User: How can an antibody grip a surface that mixes greasy and aromatic side chains with charged ones?

Model: It has to cover the nonpolar patches while leaving nearby charges paired or wet. That is the problem on the bacterial ribosomal silencing factor RsfS. Every structure and binding outcome here comes from computation, not experiment.

User: These are the sequences, with the heavy chain (HC) and light chain (LC) each numbered sequentially.

Target: MSLSAEEKAHLSTEAALDKKASHVVLLDVRRTSSFTDYFLICSGSSDRQVQTIADAIDESLGKRGIAALGVEGYQEARWVLMDYGDLVIHIFQEETRRYYDLERLWGSAAQLPTPQGSPVQP

Starting antibody: VH: QVQLVQSGAEVKKPGASVKVSCRASGYISTDDGFSWVRQAPGQGLEWMGWIRGNGRAADYSQKLQGRVTMTTDTSTNTVYMELRTLQSDDTAVYYCARSENLLLLLPFGHAMDVWGQGTTVTVSS VL: DVVMTQSPLSLPVTLGQPASISCRSSQSLKVLARFGALNWFQQGPGQSPRRLIYKVSDRDSGVPDRFSGSGSGTDFTLKISRVEAEDVGVYYCMQGGLFSATFGGGTKVEIK

Folding the sequences together gives this model.
Amino acid sequence: MSLSAEEKAHLSTEAALDKKASHVVLLDVRRTSSFTDYFLICSGSSDRQVQTIADAIDESLGKRGIAALGVEGYQEARWVLMDYGDLVIHIFQEETRRYYDLERLWGSAAQLPTPQGSPVQP
Amino acid sequence: QVQLVQSGAEVKKPGASVKVSCRASGYISTDDGFSWVRQAPGQGLEWMGWIRGNGRAADYSQKLQGRVTMTTDTSTNTVYMELRTLQSDDTAVYYCARSENLLLLLPFGHAMDVWGQGTTVTVSS
Amino acid sequence: DVVMTQSPLSLPVTLGQPASISCRSSQSLKVLARFGALNWFQQGPGQSPRRLIYKVSDRDSGVPDRFSGSGSGTDFTLKISRVEAEDVGVYYCMQGGLFSATFGGGTKVEIK
Repeated sequence: MSLSAEEKAHLSTEAALDKKASHVVLLDVRRTSSFTDYFLICSGSSDRQVQTIADAIDESLGKRGIAALGVEGYQEARWVLMDYGDLVIHIFQEETRRYYDLERLWGSAAQLPTPQGSPVQP
Repeated sequence: QVQLVQSGAEVKKPGASVKVSCRASGYISTDDGFSWVRQAPGQGLEWMGWIRGNGRAADYSQKLQGRVTMTTDTSTNTVYMELRTLQSDDTAVYYCARSENLLLLLPFGHAMDVWGQGTTVTVSS
Repeated sequence: DVVMTQSPLSLPVTLGQPASISCRSSQSLKVLARFGALNWFQQGPGQSPRRLIYKVSDRDSGVPDRFSGSGSGTDFTLKISRVEAEDVGVYYCMQGGLFSATFGGGTKVEIK
């Protein structure tokens, strides 16, 4: 069964919040990314909670027949990345999220005009 | 075109520190990452660590954790790598390399598209 | 830690003939390869390394089309369709992760 990226993001948000994820943010990166449409970003307070959030998302989408294309960082659980193709989910420990501060970069990039390297024919 | 120019060769004694500079010219995004890679004589490439150009975060190889520090000076577009407590097996050519992150959104996914000329560090008594 | 294993370590090739270099990771790179974490570099004698291939299969600017990359999961390949004299050097695969990067041990390509 196929879901849109927005539907996957909503199900994932619900699963994450059920496991007490904090600071849930959805970024539309379609204007700046060639490899995905959305980032879903959230935090857990410990390595175990990060893993629990990841497991809940996997189970929720799995009930709909949707498996991640890949998962990175699960064992150490400082930063878990779940790749669903048109949606990429980032689950951080809060201190890791603050240290890298990547969502300012990601949010700024999603909102910046595309650098115009496309030639305008003279 | 981005170019990376590194500081000159260094000769050090065991126990000393070395600080290698890498000055970037041309277009540099604050989103770009900078890696340091070394190559001992006759050996392969060894990743040492990286830092984003804005200086906010660095990651170091487990082997070098505690001995290496990477910093930036945004006023001169220069990245520094300092390696402390040098031993003879730290003798190597040290390269800096830029990882372009022009809106790719995973700054760790594209590595080392531009390289410096290398800096030879020799550690001997 | 991801370990990248290259084979062969040494690859003597006749000019004009194909060459193939293998790189195997200790862990699946499905996510990382899709995001450009699997790259190939060339280092000529006395030279700095140069990136050839990123994102498994994308050639860098100025890289001749005789170079191609492929693979997925744990197994990746760099091919040179017809080796030229300028292709002599050591070739490295590299995996970049969220927190670290790892080079393969290198494959020395030389003309026999």

What happens with HC proline 107 to phenylalanine?

Model: Predicted binding is weaker. Proline rests against target Leu102, whereas phenylalanine reaches Phe35, Phe39, Leu81 and His90. The pose shifts, so the bulky ring may fit only by displacing its neighbours. The start remains the working design.

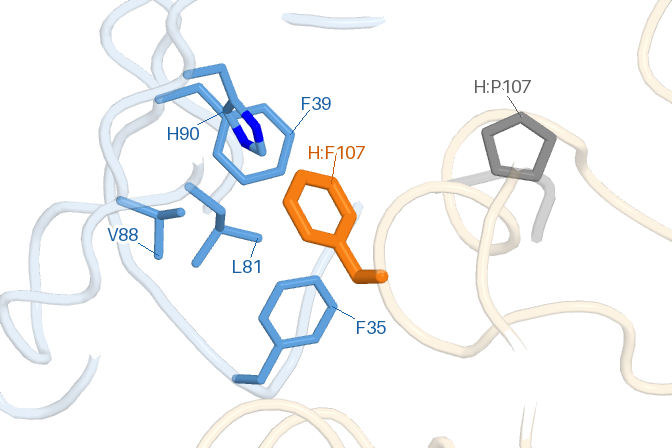
HC proline 107 to phenylalanine near target Phe35, Phe39 and Leu81, with the old side chain gray, the new orange and the target blue. Throughout, dashed lines are the polar contacts of just the one model drawn; the text goes by what most predictions agree on, which may be fewer bonds.

User: And HC leucine 104 to alanine, with LC arginine 34 to histidine and leucine 98 to glutamine?

Model: Predicted affinity is much lower. Arginine's salt bridge to target Asp83 goes, as do its hydrogen bonds to the Phe35 and Gly85 backbones. Glutamine gains a backbone bond to Trp79 but leaves Glu72, and alanine lacks any steady contact. The lost bridge is a plausible cause, though not isolated.

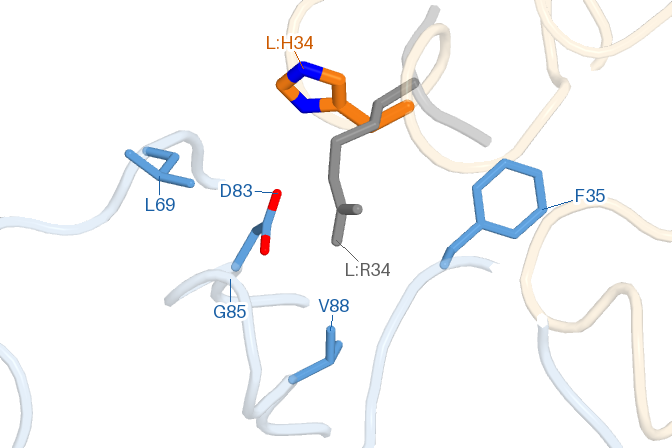
LC arginine 34 to histidine near target Phe35, Asp83 and Gly85.

User: HC leucine 104 to phenylalanine, with LC phenylalanine 35 to tyrosine and phenylalanine 99 to isoleucine?

Model: This is a poorer predicted binder. HC Phe104 finds target Trp106, and LC Tyr35 hydrogen-bonds to Asp83 but leaves Val88. Isoleucine keeps Tyr100 while losing Arg78 and Trp79. The new contacts apparently fail to cover the losses.

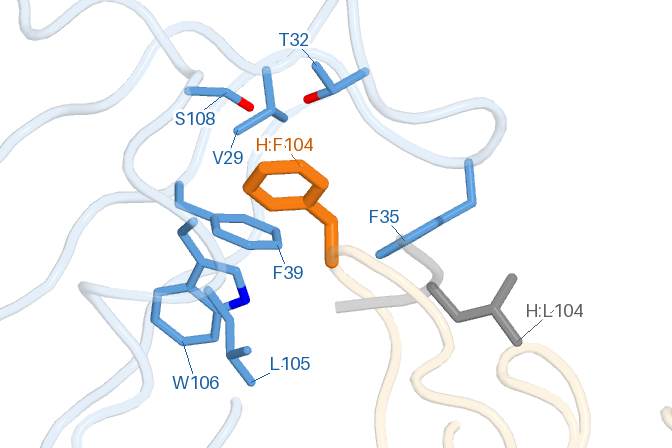
HC leucine 104 to phenylalanine near target Phe35, Phe39 and Trp106.

User: HC proline 107 to arginine?

Model: The predicted effect is negative. The contact with target Leu102 disappears, and arginine finds no lasting partner. Both replacements suggest that compact, rigid proline suits this loop.

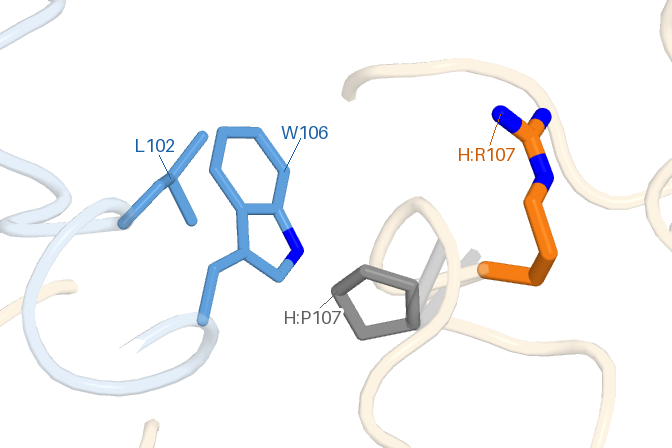
HC proline 107 to arginine near target Leu102 and Trp106.

User: What about LC phenylalanine 99 to isoleucine alone?

Model: That swap is expected to reduce affinity sharply. The ring lies against target Arg78, Trp79 and Tyr100, while isoleucine only grazes Tyr100 and the pose moves. A flat aromatic face probably spans this patch better. The contacts don't establish why it costs less in the earlier combination.

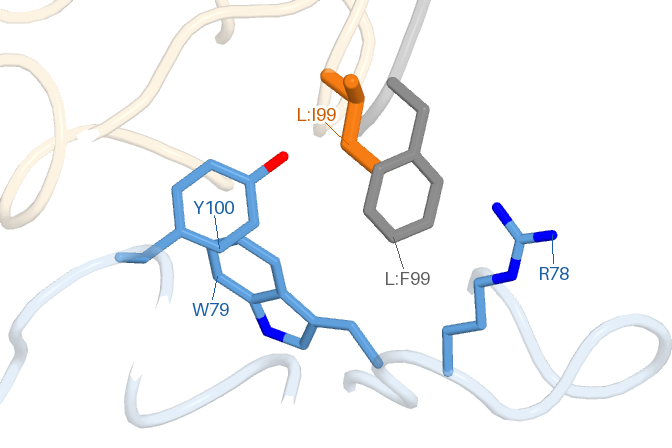
LC phenylalanine 99 to isoleucine near target Arg78, Trp79 and Tyr100.

User: HC aspartate 59 to tyrosine?

Model: Predicted binding is far weaker. Aspartate touches and hydrogen-bonds to target Tyr100, and the variant cannot be placed reliably. Likely a small acceptor fits there and a large ring does not.

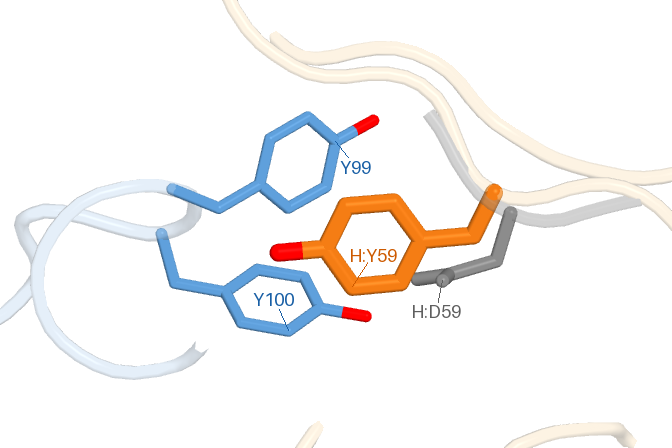
HC aspartate 59 to tyrosine, overlaid on the earlier pose near target Tyr99 and Tyr100.

User: LC leucine 32 to isoleucine, arginine 34 to serine and phenylalanine 99 to leucine?

Model: Predicted affinity drops steeply, and no dependable pose emerges. The original residues touch target Glu72, pair with Asp83 and cover Trp79, respectively. Removing both the charge and the ring may be too much.

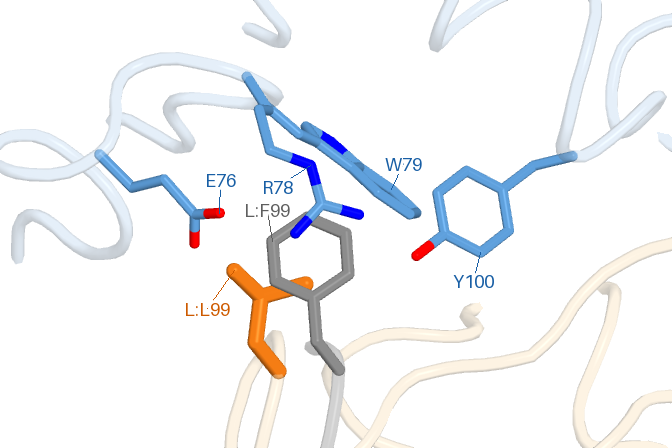
LC phenylalanine 99 to leucine near target Arg78, Trp79 and Tyr100.

User: HC leucine 104 to isoleucine and leucine 105 to phenylalanine, with LC arginine 34 to phenylalanine?

Model: The result is a much poorer predicted binder, with an uncertain pose. HC Leu104 has little contact to lose, but Leu105 meets target Phe39 and Trp106, and phenylalanine cannot replace arginine's salt bridge. The swaps' separate costs are unknown.

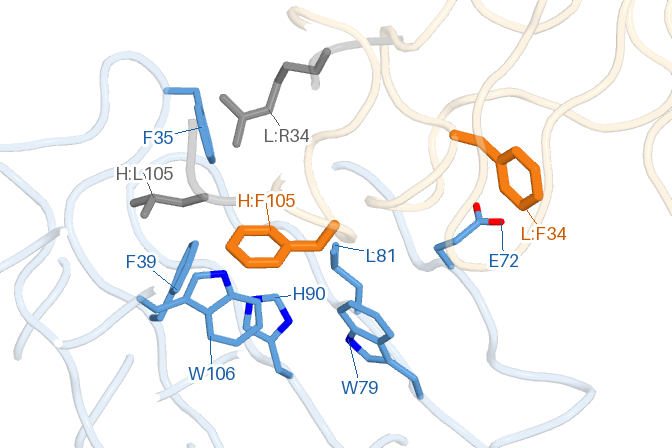
HC leucine 105 and LC arginine 34, each to phenylalanine, overlaid on the earlier pose near target Phe35, Phe39 and Trp106.

User: LC leucine 32 to phenylalanine?

Model: Predicted binding is essentially unchanged. Either side chain leans on target Glu72, suggesting room for a ring but no reward. HC Phe108 trades Trp79 and Tyr100 for Leu81 at no evident net cost. Leucine stays.

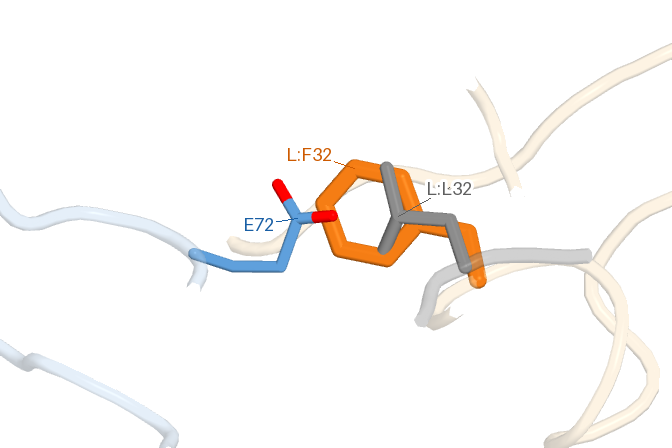
LC leucine 32 to phenylalanine beside target Glu72.

User: HC leucine 105 to phenylalanine by itself?

Model: This step is expected to reduce affinity. The side chain leaves target Phe39 and Trp106 for Phe35, and LC Arg34 loses its bond to the Gly85 backbone. The exchange seems a poor one, and the working design is still the start.

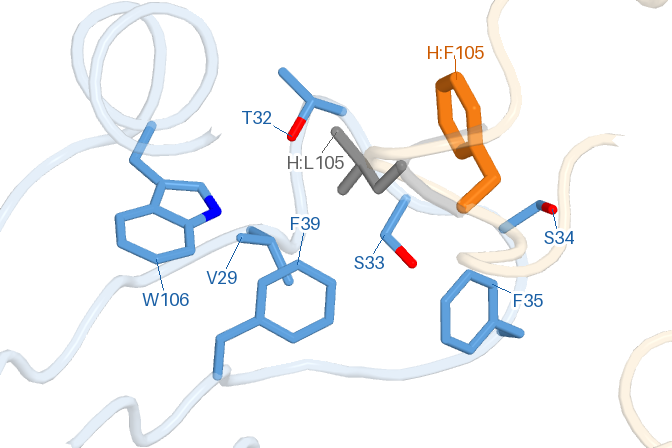
HC leucine 105 to phenylalanine near target Phe35, Phe39 and Trp106.

User: HC asparagine 101 to serine and leucine 105 to tyrosine, with LC lysine 55 to tyrosine?

Model: Predicted binding is stronger, and all three swaps enter the working design. Both tyrosines settle against target Phe35, whereas the lysine only brushes Ser34. Serine, like asparagine, hardly meets target Leu105. Aromatic cover of Phe35 may help, but phenylalanine at HC 105 reaches it too without benefit, so the hydroxyl or the accompanying swaps may matter.

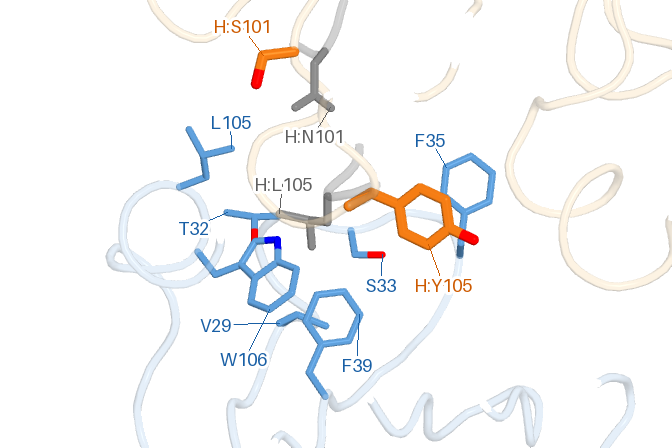
HC leucine 105 to tyrosine and asparagine 101 to serine near target Phe35, Phe39 and Leu105.

User: From there, HC tyrosine 105 to valine and phenylalanine 108 to tyrosine, with LC leucine 98 to aspartate?

Model: The predicted effect is strongly negative, leaving no trustworthy pose. Valine removes a ring from target Phe35, tyrosine adds a hydroxyl near Trp79 and Tyr100, and aspartate replaces a leucine touching Glu72 and Trp79. Repulsion from Glu72 is one possible cause.

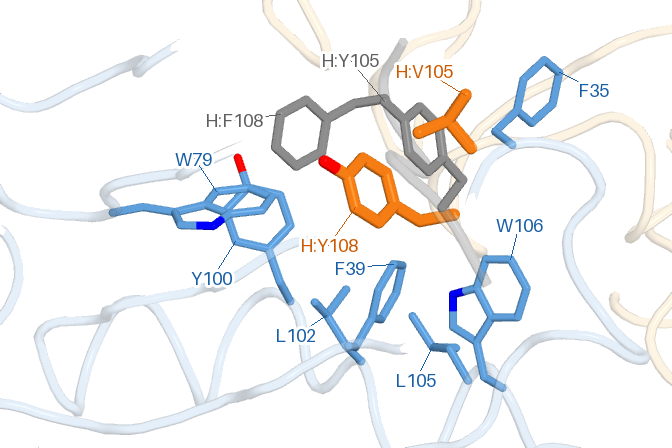
HC tyrosine 105 to valine and phenylalanine 108 to tyrosine near target Phe35, Trp79 and Tyr100.

User: HC leucine 104 to proline, tyrosine 105 to leucine and proline 107 to phenylalanine?

Model: Predicted affinity is lower, so these are dropped. In the working design, HC Leu104 touches target Val29, Thr32 and Trp106; proline keeps only Trp106. Position 105 moves from Phe35 to Leu81, and 107 loses Leu102. Relocating the proline may reshape the loop unfavorably.

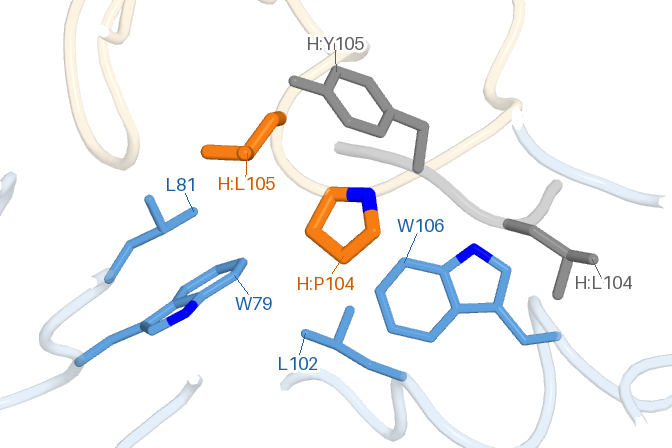
HC leucine 104 to proline and tyrosine 105 to leucine near target Leu81, Leu102 and Trp106.

User: HC alanine 57 to valine?

Model: This swap is expected to enhance affinity and is kept. Both residues sit against target Tyr99 and Tyr100, but valine probably fills the space more snugly. Elsewhere, HC Tyr105 gains a hydrogen bond to target Ser33, and LC Val31 meets Leu81.

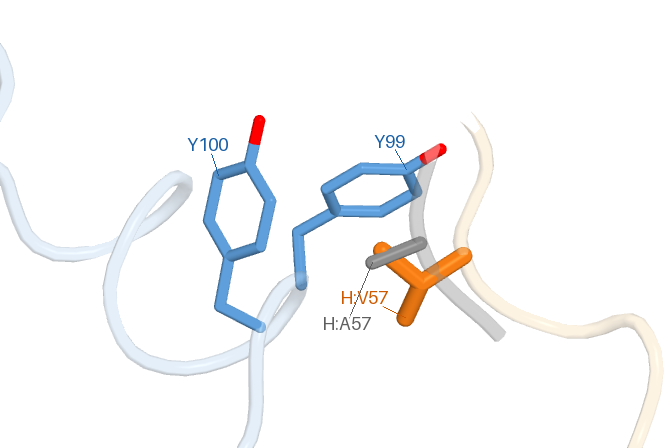
HC alanine 57 to valine beside target Tyr99 and Tyr100.

User: Which design comes out best?

Model: The one with HC Val57, Ser101 and Tyr105 plus LC Tyr55. It is a better predicted binder than the start, with moderate confidence in its interface.

Final antibody: VH: QVQLVQSGAEVKKPGASVKVSCRASGYISTDDGFSWVRQAPGQGLEWMGWIRGNGRVADYSQKLQGRVTMTTDTSTNTVYMELRTLQSDDTAVYYCARSESLLLYLPFGHAMDVWGQGTTVTVSS VL: DVVMTQSPLSLPVTLGQPASISCRSSQSLKVLARFGALNWFQQGPGQSPRRLIYYVSDRDSGVPDRFSGSGSGTDFTLKISRVEAEDVGVYYCMQGGLFSATFGGGTKVEIK

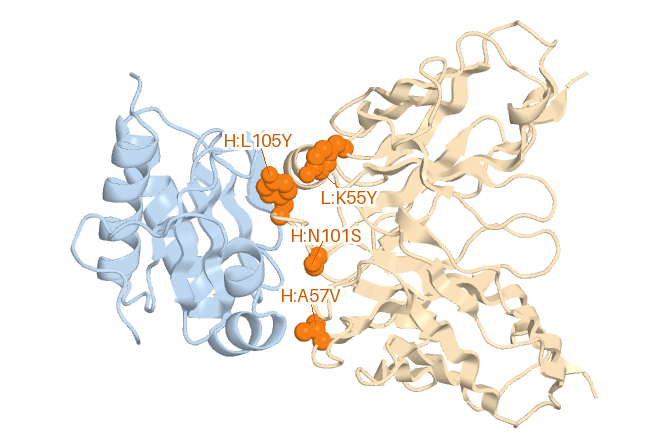
The whole final complex, with the target pale blue, the binder pale orange and changed side chains as orange spheres.

User: So what does this target want?

Model: The predictions favor nonpolar cover with well-placed polar partners. Around target Tyr99, Tyr100 and Trp79, that means valine at HC 57, aspartate at HC 59 and an aromatic ring at LC 99. Around target Phe35, they favor tyrosines at HC 105 and LC 55, though these are only tested together, alongside HC Ser101. LC Arg34 pairs with target Asp83, while LC Val31, Phe35 and Leu98 cover the neighbouring strands.

They disfavor bulky replacements for HC Pro107 or Asp59, phenylalanine alone at HC 105, and losing the ring at LC 99. Less directly, they argue against removing LC Arg34 or placing an acid beside target Glu72.